# Shaping a nanobody against a phage-related protein from Persephonella

A lysine stands out on one helix of the target, a phage-related protein from Persephonella. The starting nanobody's CDR3 loop packs around it, hydrogen-bonds to it and reaches a neighboring patch of leucine and isoleucine. All structures and binding outcomes here come from computation, not experiment.

Target sequence: MAEILVLTDDKVYRLYILDSVVKDIDKLKDKRSIKSIKIGIGRLAERIPNKPEQWESIKGCENLFELKIKPYRLACYVKGMDILILHIWRVQKNMSKQKRVDIEKACRIAKEVKDEFEKLVRGI

Starting nanobody: QVQLQESGGGLVQAGGSLRLSCTTSGLTSNVRAISWFRQAPGEEREFVGAIKLKDGITDYADSVKGRFTISRDNAKNTFYLQMNSLKTEDTAVYYCAAGAWFGDAGEAFVRYWGQGTQVTVSS

Predicted structure:
């Protein structure tokens, strides 16, 4: 079972992240990319972006959205004011099969953690 | 309850050294990094450096890299900020901070703050 970490609970949205995603971000080794991702996540705590080039629903996966921080995508499960970041991937040119694989992985992860996440947010 | 207490601040001449301490208690698994921030009067609080609790990897703001070093003493639940080659621009209130994430992404992921300790660097 993946560990859910609380990032912030004192902003407009309460943000959570899987420990596995934190590890994936840390492995990038590019400080500019890591900083850009962290800034984008921090902005999400204040406001969900209203442009499809920044934020888009993932079809076929209940309550799942992509946060777009070029060249990265973060899968976000949204329940009311609570948002769980559960998967990150890099978008590569001409790799639509890889994008489908990552979206399917995000959907599987969401199904695996949904009950635990919803119990956590109710206990808050 | 997570508590952070800074100590070791004071007055020091430019070119000198000072070591700040952050004594911690009650850290939970949700805390993944200990960070140092500083704030001069009329300025925004700025990131100084951080240490990841899992592996001890450190990161520093460019303005202090090579001069400041973060370390920890696991036996005493204490983290240190060693400040060498101090400049008048380093004058600020220094804060120890704890959160689920580390680095220079600003204050967004800090969950707990210490009270701060004043460092004054005179010419």
């Amino acid at each position: 079972m993946a560990e859910i970490l609380v990032l912030t609970d004192d902003k407009v949205y309460r943000l959570y992240i899987l420990d596995s995603v934190v590890k994936d971000i840390d492995k990038l080794k590019d400080k500019r990319s890591i900083k850009s991702i962290k800034i984008g996540i921090g902005r999400l705590a204040e406001r969900i972006p209203n442009k499809p080039e920044q934020w888009e629903s993932i079809k076929g996966c209940e309550n799942l959205f992509e946060l777009k921080i070029k060249p990265y995508r973060l899968a976000c499960y949204v329940k009311g004011m609570d948002i769980l970041i559960l998967h990150i991937w890099r978008v590569q040119k001409n790799m639509s099969k890889q994008k489908r694989v990552d979206i399917e992985k995000a959907c599987r992860i969401a199904k695996e953690v949904k009950d635990e996440f919803e119990k956590l947010v109710r206990g808050i | 309850q997570v508590q952070l207490q800074e100590s070791g601040g004071g007055l020091v001449q430019a070119g000198g050294s000072l070591r700040l301490s952050c004594t911690t208690s009650g850290l939970t698994s949700n805390v993944r990094a200990i960070s140092w921030f500083r704030q001069a009067p009329g300025e925004e609080r700025e990131f100084v450096g951080a240490i990841k609790l899992k592996d001890g990897i450190t990161d520093y703001a460019d303005s202090v890299k090579g001069r400041f070093t973060i370390s920890r003493d696991n036996a005493k639940n204490t983290f240190y900020l060693q400040m060498n080659s101090l400049k008048t621009e380093d004058t600020a209130v220094y804060y120890c901070a704890a959160g689920a994430w580390f680095g220079d992404a600003g204050e967004a992921f800090v969950r707990y703050w210490g009270q701060g300790t004043q460092v004054t660097v005179s010419s």

Each mutant of the nanobody is compared with the parent sequence, meaning the best design so far.

1. What does p.Phe102Lys do to a CDR3 residue whose backbone hydrogen-bonds to target Lys38? It is predicted to destabilize the complex greatly. No reliable binding pose emerges, perhaps because the added positive charge repels that lysine.

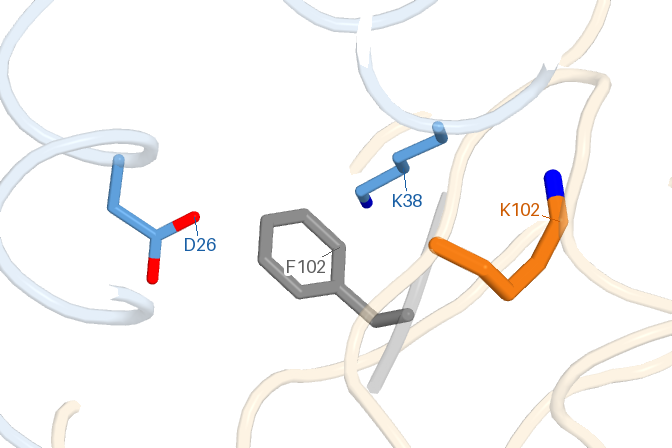
Mutation p.Phe102Lys is overlaid on the parent pose, with the old side chain gray, the new one orange and target Asp26 and Lys38 blue. Throughout, dashed lines are the polar contacts of just the one model drawn; the text goes by what most predictions agree on, which may be fewer bonds.

2. CDR3's Phe109 rests against target Leu7, Lys38 and Ile41, so how does p.Phe109Lys fare? This mutant is expected to be a far weaker binder. It cannot be placed confidently, and a charge probably suits this greasy surface poorly.

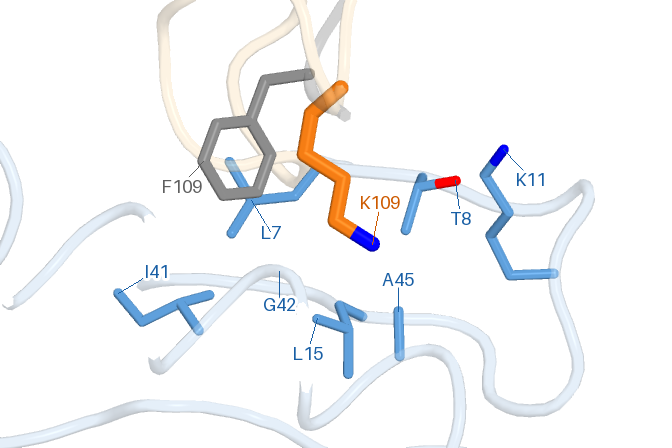
Mutation p.Phe109Lys is overlaid on the parent pose near target Leu7, Ile41 and Gly42.

3. What about p.Ser29Asp in CDR1, where serine only grazes target Glu3 and Leu5? A weaker binder is expected. The pose is uncertain, and such faint original contacts offer no firm explanation.

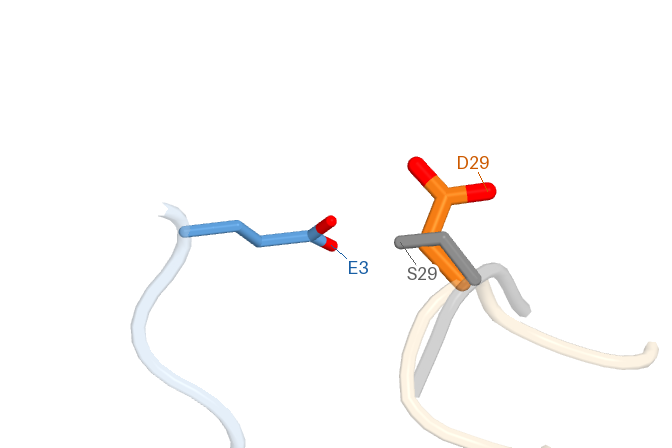
Mutation p.Ser29Asp is overlaid on the parent pose beside target Glu3.

4. With CDR3's Trp101 nestled among target Leu7, Ile17, Ile25, Lys38 and Ile41, what follows from p.Trp101Asn? The mutation is predicted to destabilize the complex. Asparagine merely brushes target Val22 and Asp26. Although binder Arg111 gains contact with target Leu7, that seems too little to replace the ring's hydrophobic packing.

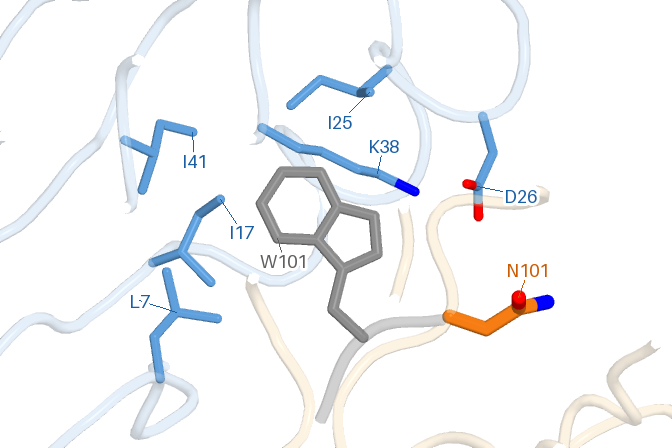
Mutation p.Trp101Asn appears among target Leu7, Ile17, Ile25, Asp26, Lys38 and Ile41.

5. How does p.Ser29Glu affect the position that skims target Glu3 and Leu5? The prediction is a weaker binder. No dependable pose is found, so the cause stays open.

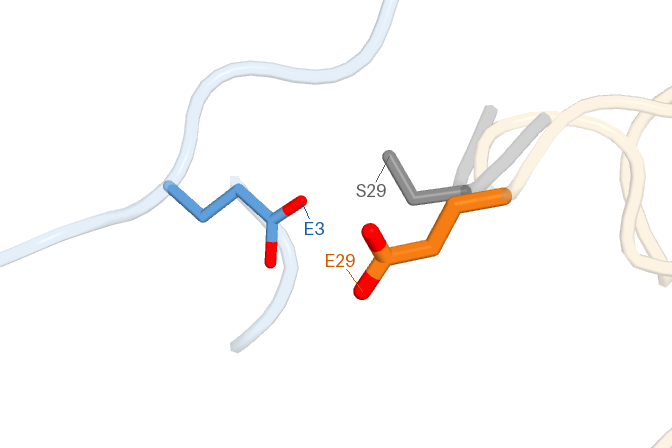
Mutation p.Ser29Glu is shown beside target Glu3.

6. And p.Ser29Thr, which keeps a hydroxyl near target Glu3 and Leu5? It is predicted to destabilize the complex, again without a trustworthy pose. Threonine is neutral, so repulsion from target Glu3 cannot explain all these losses.

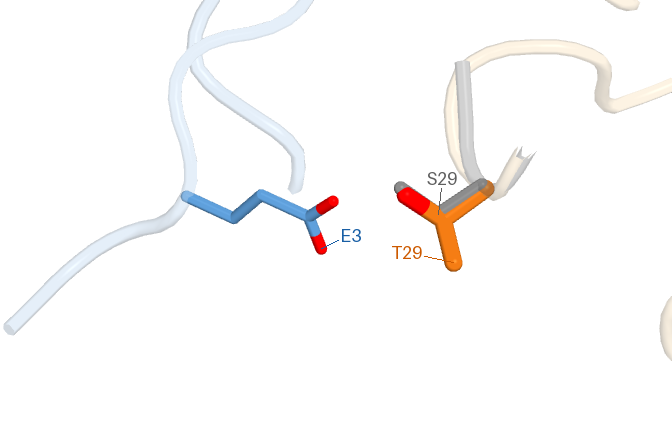
Mutation p.Ser29Thr is overlaid on the parent pose next to target Glu3.

7. CDR3's Arg111 leans on target Val6 and forms a salt bridge with target Asp9, so what does p.Arg111Trp bring? A much weaker binder is expected. Its placement is unresolved, plausibly because tryptophan cannot replace the charge pairing.

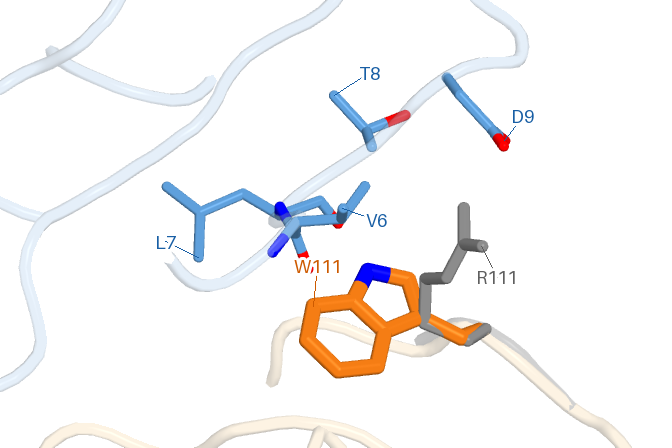
Mutation p.Arg111Trp is overlaid on the parent pose along target Val6, Leu7, Thr8 and Asp9.

8. What happens with p.Ala100Thr, where a CDR3 alanine just reaches target Val6 and Leu7? It is predicted to stabilize the complex and joins the parent sequence. Threonine packs along target Leu5, Val6 and Leu7 and hydrogen-bonds to the Val6 backbone. This closer fit to the strand apparently outweighs a lost salt bridge between binder Lys52 and target Asp26.

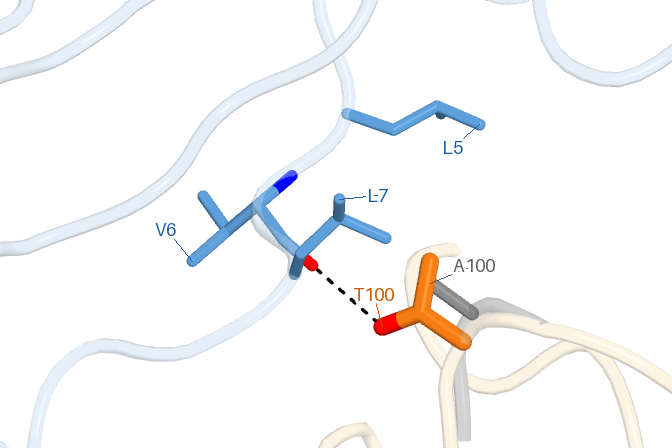
Mutation p.Ala100Thr appears with target Leu5, Val6 and Leu7.

9. Binder Ser29 now has no lasting target contact, so what comes of p.Ser29Phe? This mutant is expected to be a far stronger binder and becomes the parent sequence. Phenylalanine makes no lasting contact either, but binder Thr100 moves its hydrogen bond to the backbone of target Leu7, while binder Asn30 releases target Val6. Binder Phe109 and Arg111 gain contacts with target Thr8 and Asp10, respectively. The benefit may be indirect, through how the loops settle on the strand.

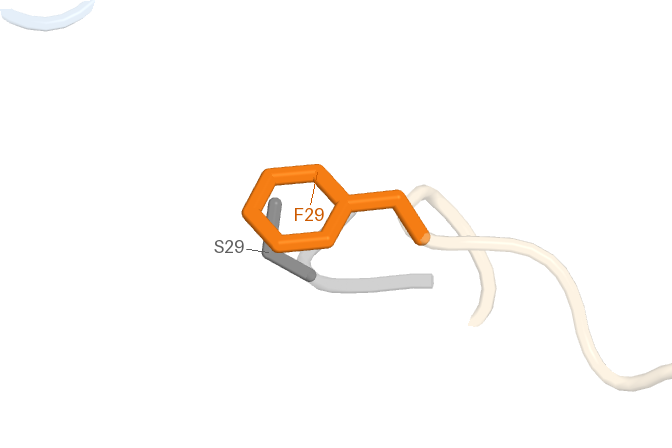
Mutation p.Ser29Phe is shown with no target residue near enough to draw.

10. What if p.Thr100Ala restores alanine where threonine touches target Leu7 and bonds to its backbone? The reversion is predicted to destabilize the complex, so threonine stays. Alanine contacts target Leu5 instead, and the contacts with target Thr8 and Asp10 disappear. Threonine's hydroxyl likely helps align the loop, even with binder Phe29 present.

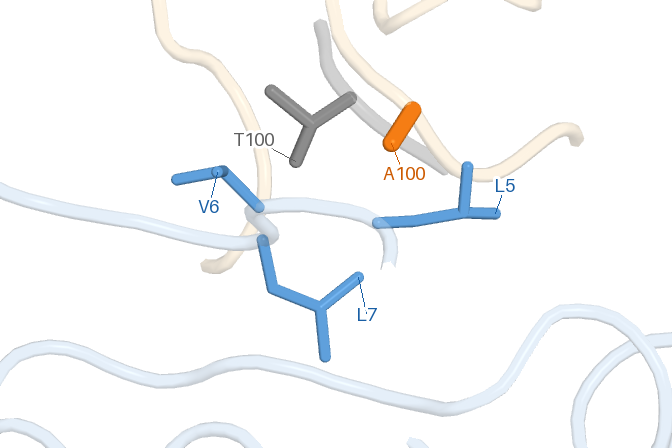
Mutation p.Thr100Ala is drawn with target Leu5, Val6 and Leu7.

11. How does p.Phe109Glu play out, now that the ring covers target Leu7, Thr8, Lys38, Ile41 and Gly42? Severe destabilization is predicted, and no convincing pose remains. With either charge faring badly here, the position appears to need a hydrophobic side chain.

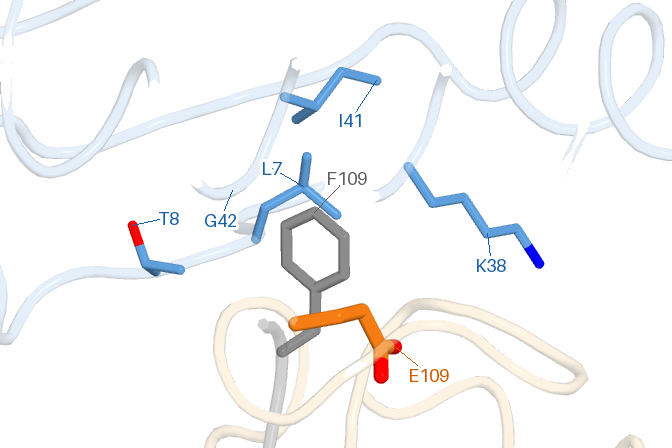
Mutation p.Phe109Glu appears among target Leu7, Thr8, Lys38, Ile41 and Gly42.

12. What does p.Trp101Leu do in the pocket of target Leu7, Ile17, Val22, Ile25, Lys38 and Ile41? The expected result is a far weaker binder. Leucine still reaches target Leu7, Val22 and Lys38 but loses the isoleucines. Hydrophobicity alone seems insufficient without tryptophan's breadth.

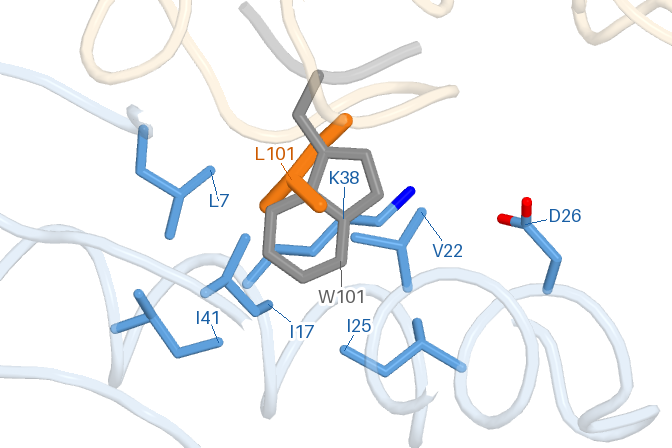
Mutation p.Trp101Leu is shown with target Leu7, Ile17, Val22, Ile25, Lys38 and Ile41.

13. CDR3's Asp104 lies against target Lys35 in a salt bridge, so what follows from p.Asp104Glu? It is predicted to destabilize the complex sharply. Glutamate scarcely touches that lysine, and binder Thr100 loses its bond to target Leu7. The charge is unchanged, which suggests that length matters.

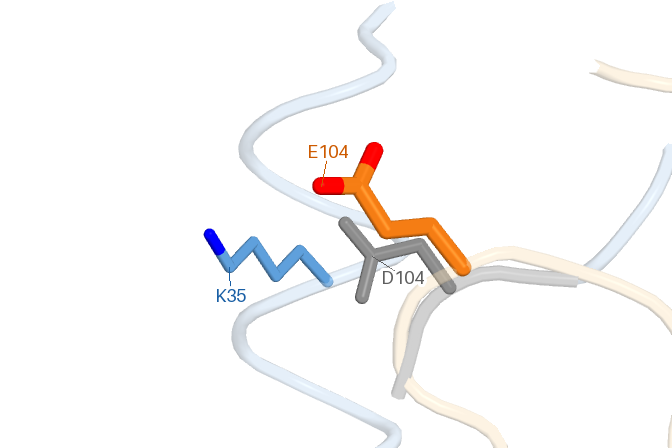
Mutation p.Asp104Glu appears beside target Lys35.

14. What about p.Gly106Arg, at a CDR3 glycine that lightly meets target Lys35 and Ile39? A much weaker binder is predicted. The mutant finds no clear pose, possibly because a side chain crowds the helix or restricts the loop's shape.

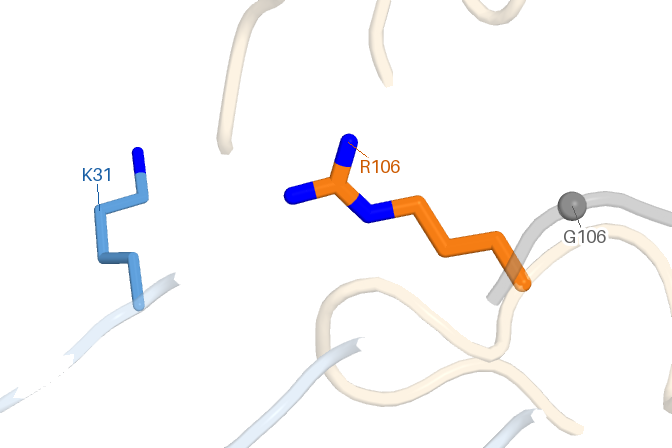
Mutation p.Gly106Arg is overlaid on the parent pose near target Lys31.

15. CDR3's Ala108 grazes target Lys11, Lys38 and Gly42, so how does p.Ala108Trp fare? The mutation is predicted to destabilize the complex greatly. Tryptophan finds no steady partner, the nanobody shifts, and interactions with target Leu7, Thr8 and Asp10 are lost. The ring is probably too bulky for the parent arrangement.

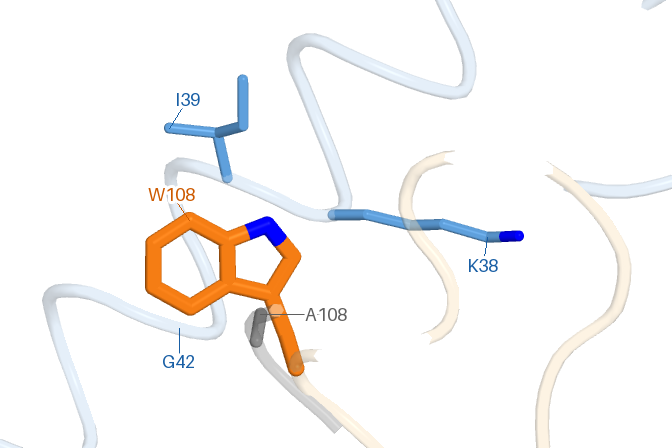
Mutation p.Ala108Trp is drawn with target Lys38, Ile39 and Gly42.

16. What does p.Ala105Leu change where a CDR3 alanine sits against target Lys38? This mutant is expected to bind far more weakly. Leucine keeps that contact, but binder Asp59 loses its salt bridge to target Lys31, and binder Thr100's hydrogen bond slips from target Leu7 to Val6. The extra bulk may nudge the nanobody aside.

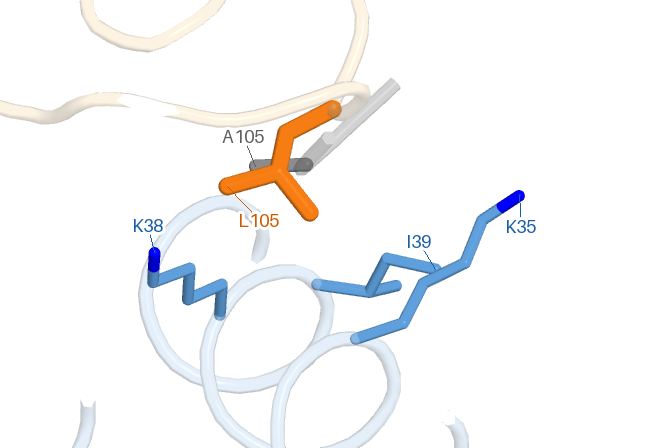
Mutation p.Ala105Leu appears with target Lys35, Lys38 and Ile39.

17. How does p.Gly106Asn affect the glycine that skims target Lys35 and Ile39? Strong destabilization is predicted. Asparagine only brushes target Lys38 and Ile39, while the salt bridge to target Lys31, packing against Lys35 and hydrogen bond to Leu7 are lost. Since arginine also fares badly, glycine's smallness or flexibility likely matters.

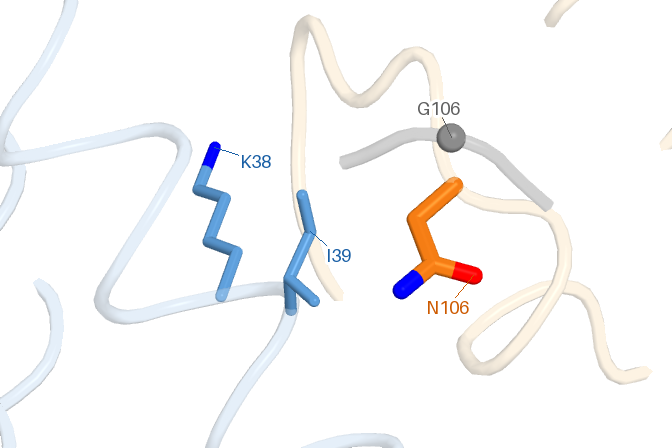
Mutation p.Gly106Asn is shown beside target Lys38 and Ile39.

The best design carries p.Ser29Phe + p.Ala100Thr. It has a confidently modelled interface and is expected to be a far stronger binder than the starting nanobody.

Final nanobody: QVQLQESGGGLVQAGGSLRLSCTTSGLTFNVRAISWFRQAPGEEREFVGAIKLKDGITDYADSVKGRFTISRDNAKNTFYLQMNSLKTEDTAVYYCAAGTWFGDAGEAFVRYWGQGTQVTVSS

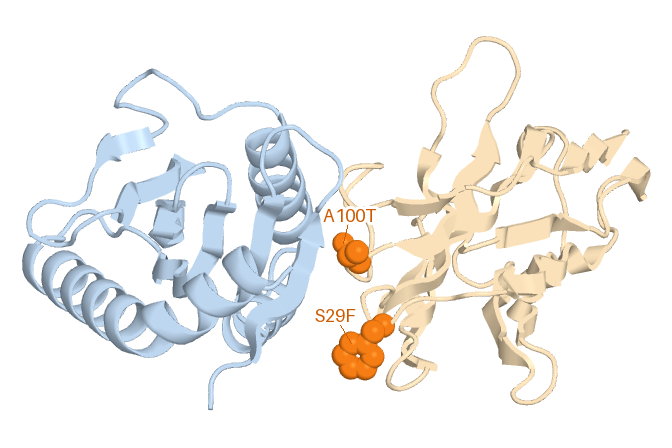
The final complex shows the target in pale blue and the binder in pale orange, with the side chains of p.Ser29Phe + p.Ala100Thr as orange spheres.

Against this target, the predictions favor an interface carried by CDR3. The binder's large aromatic residues, Trp101 and Phe109, cover the hydrophobic surface around target Leu7 and Ile41 and flank target Lys38, which bonds to the backbone of binder Phe102. Around them, the binder does best with threonine at 100 for the strand's backbone, a short acid at 104 for target Lys35 and arginine at 111 for target Asp9 and Asp10. Phenylalanine is favored at binder position 29, though direct contact does not explain why.

The predictions disfavor charge at binder position 109, lysine at 102, smaller side chains at 101, glutamate at 104, tryptophan at 111, and acids or threonine at 29. They also favor keeping binder Ala105, Gly106 and Ala108 small, where the loop runs close to the target's helix.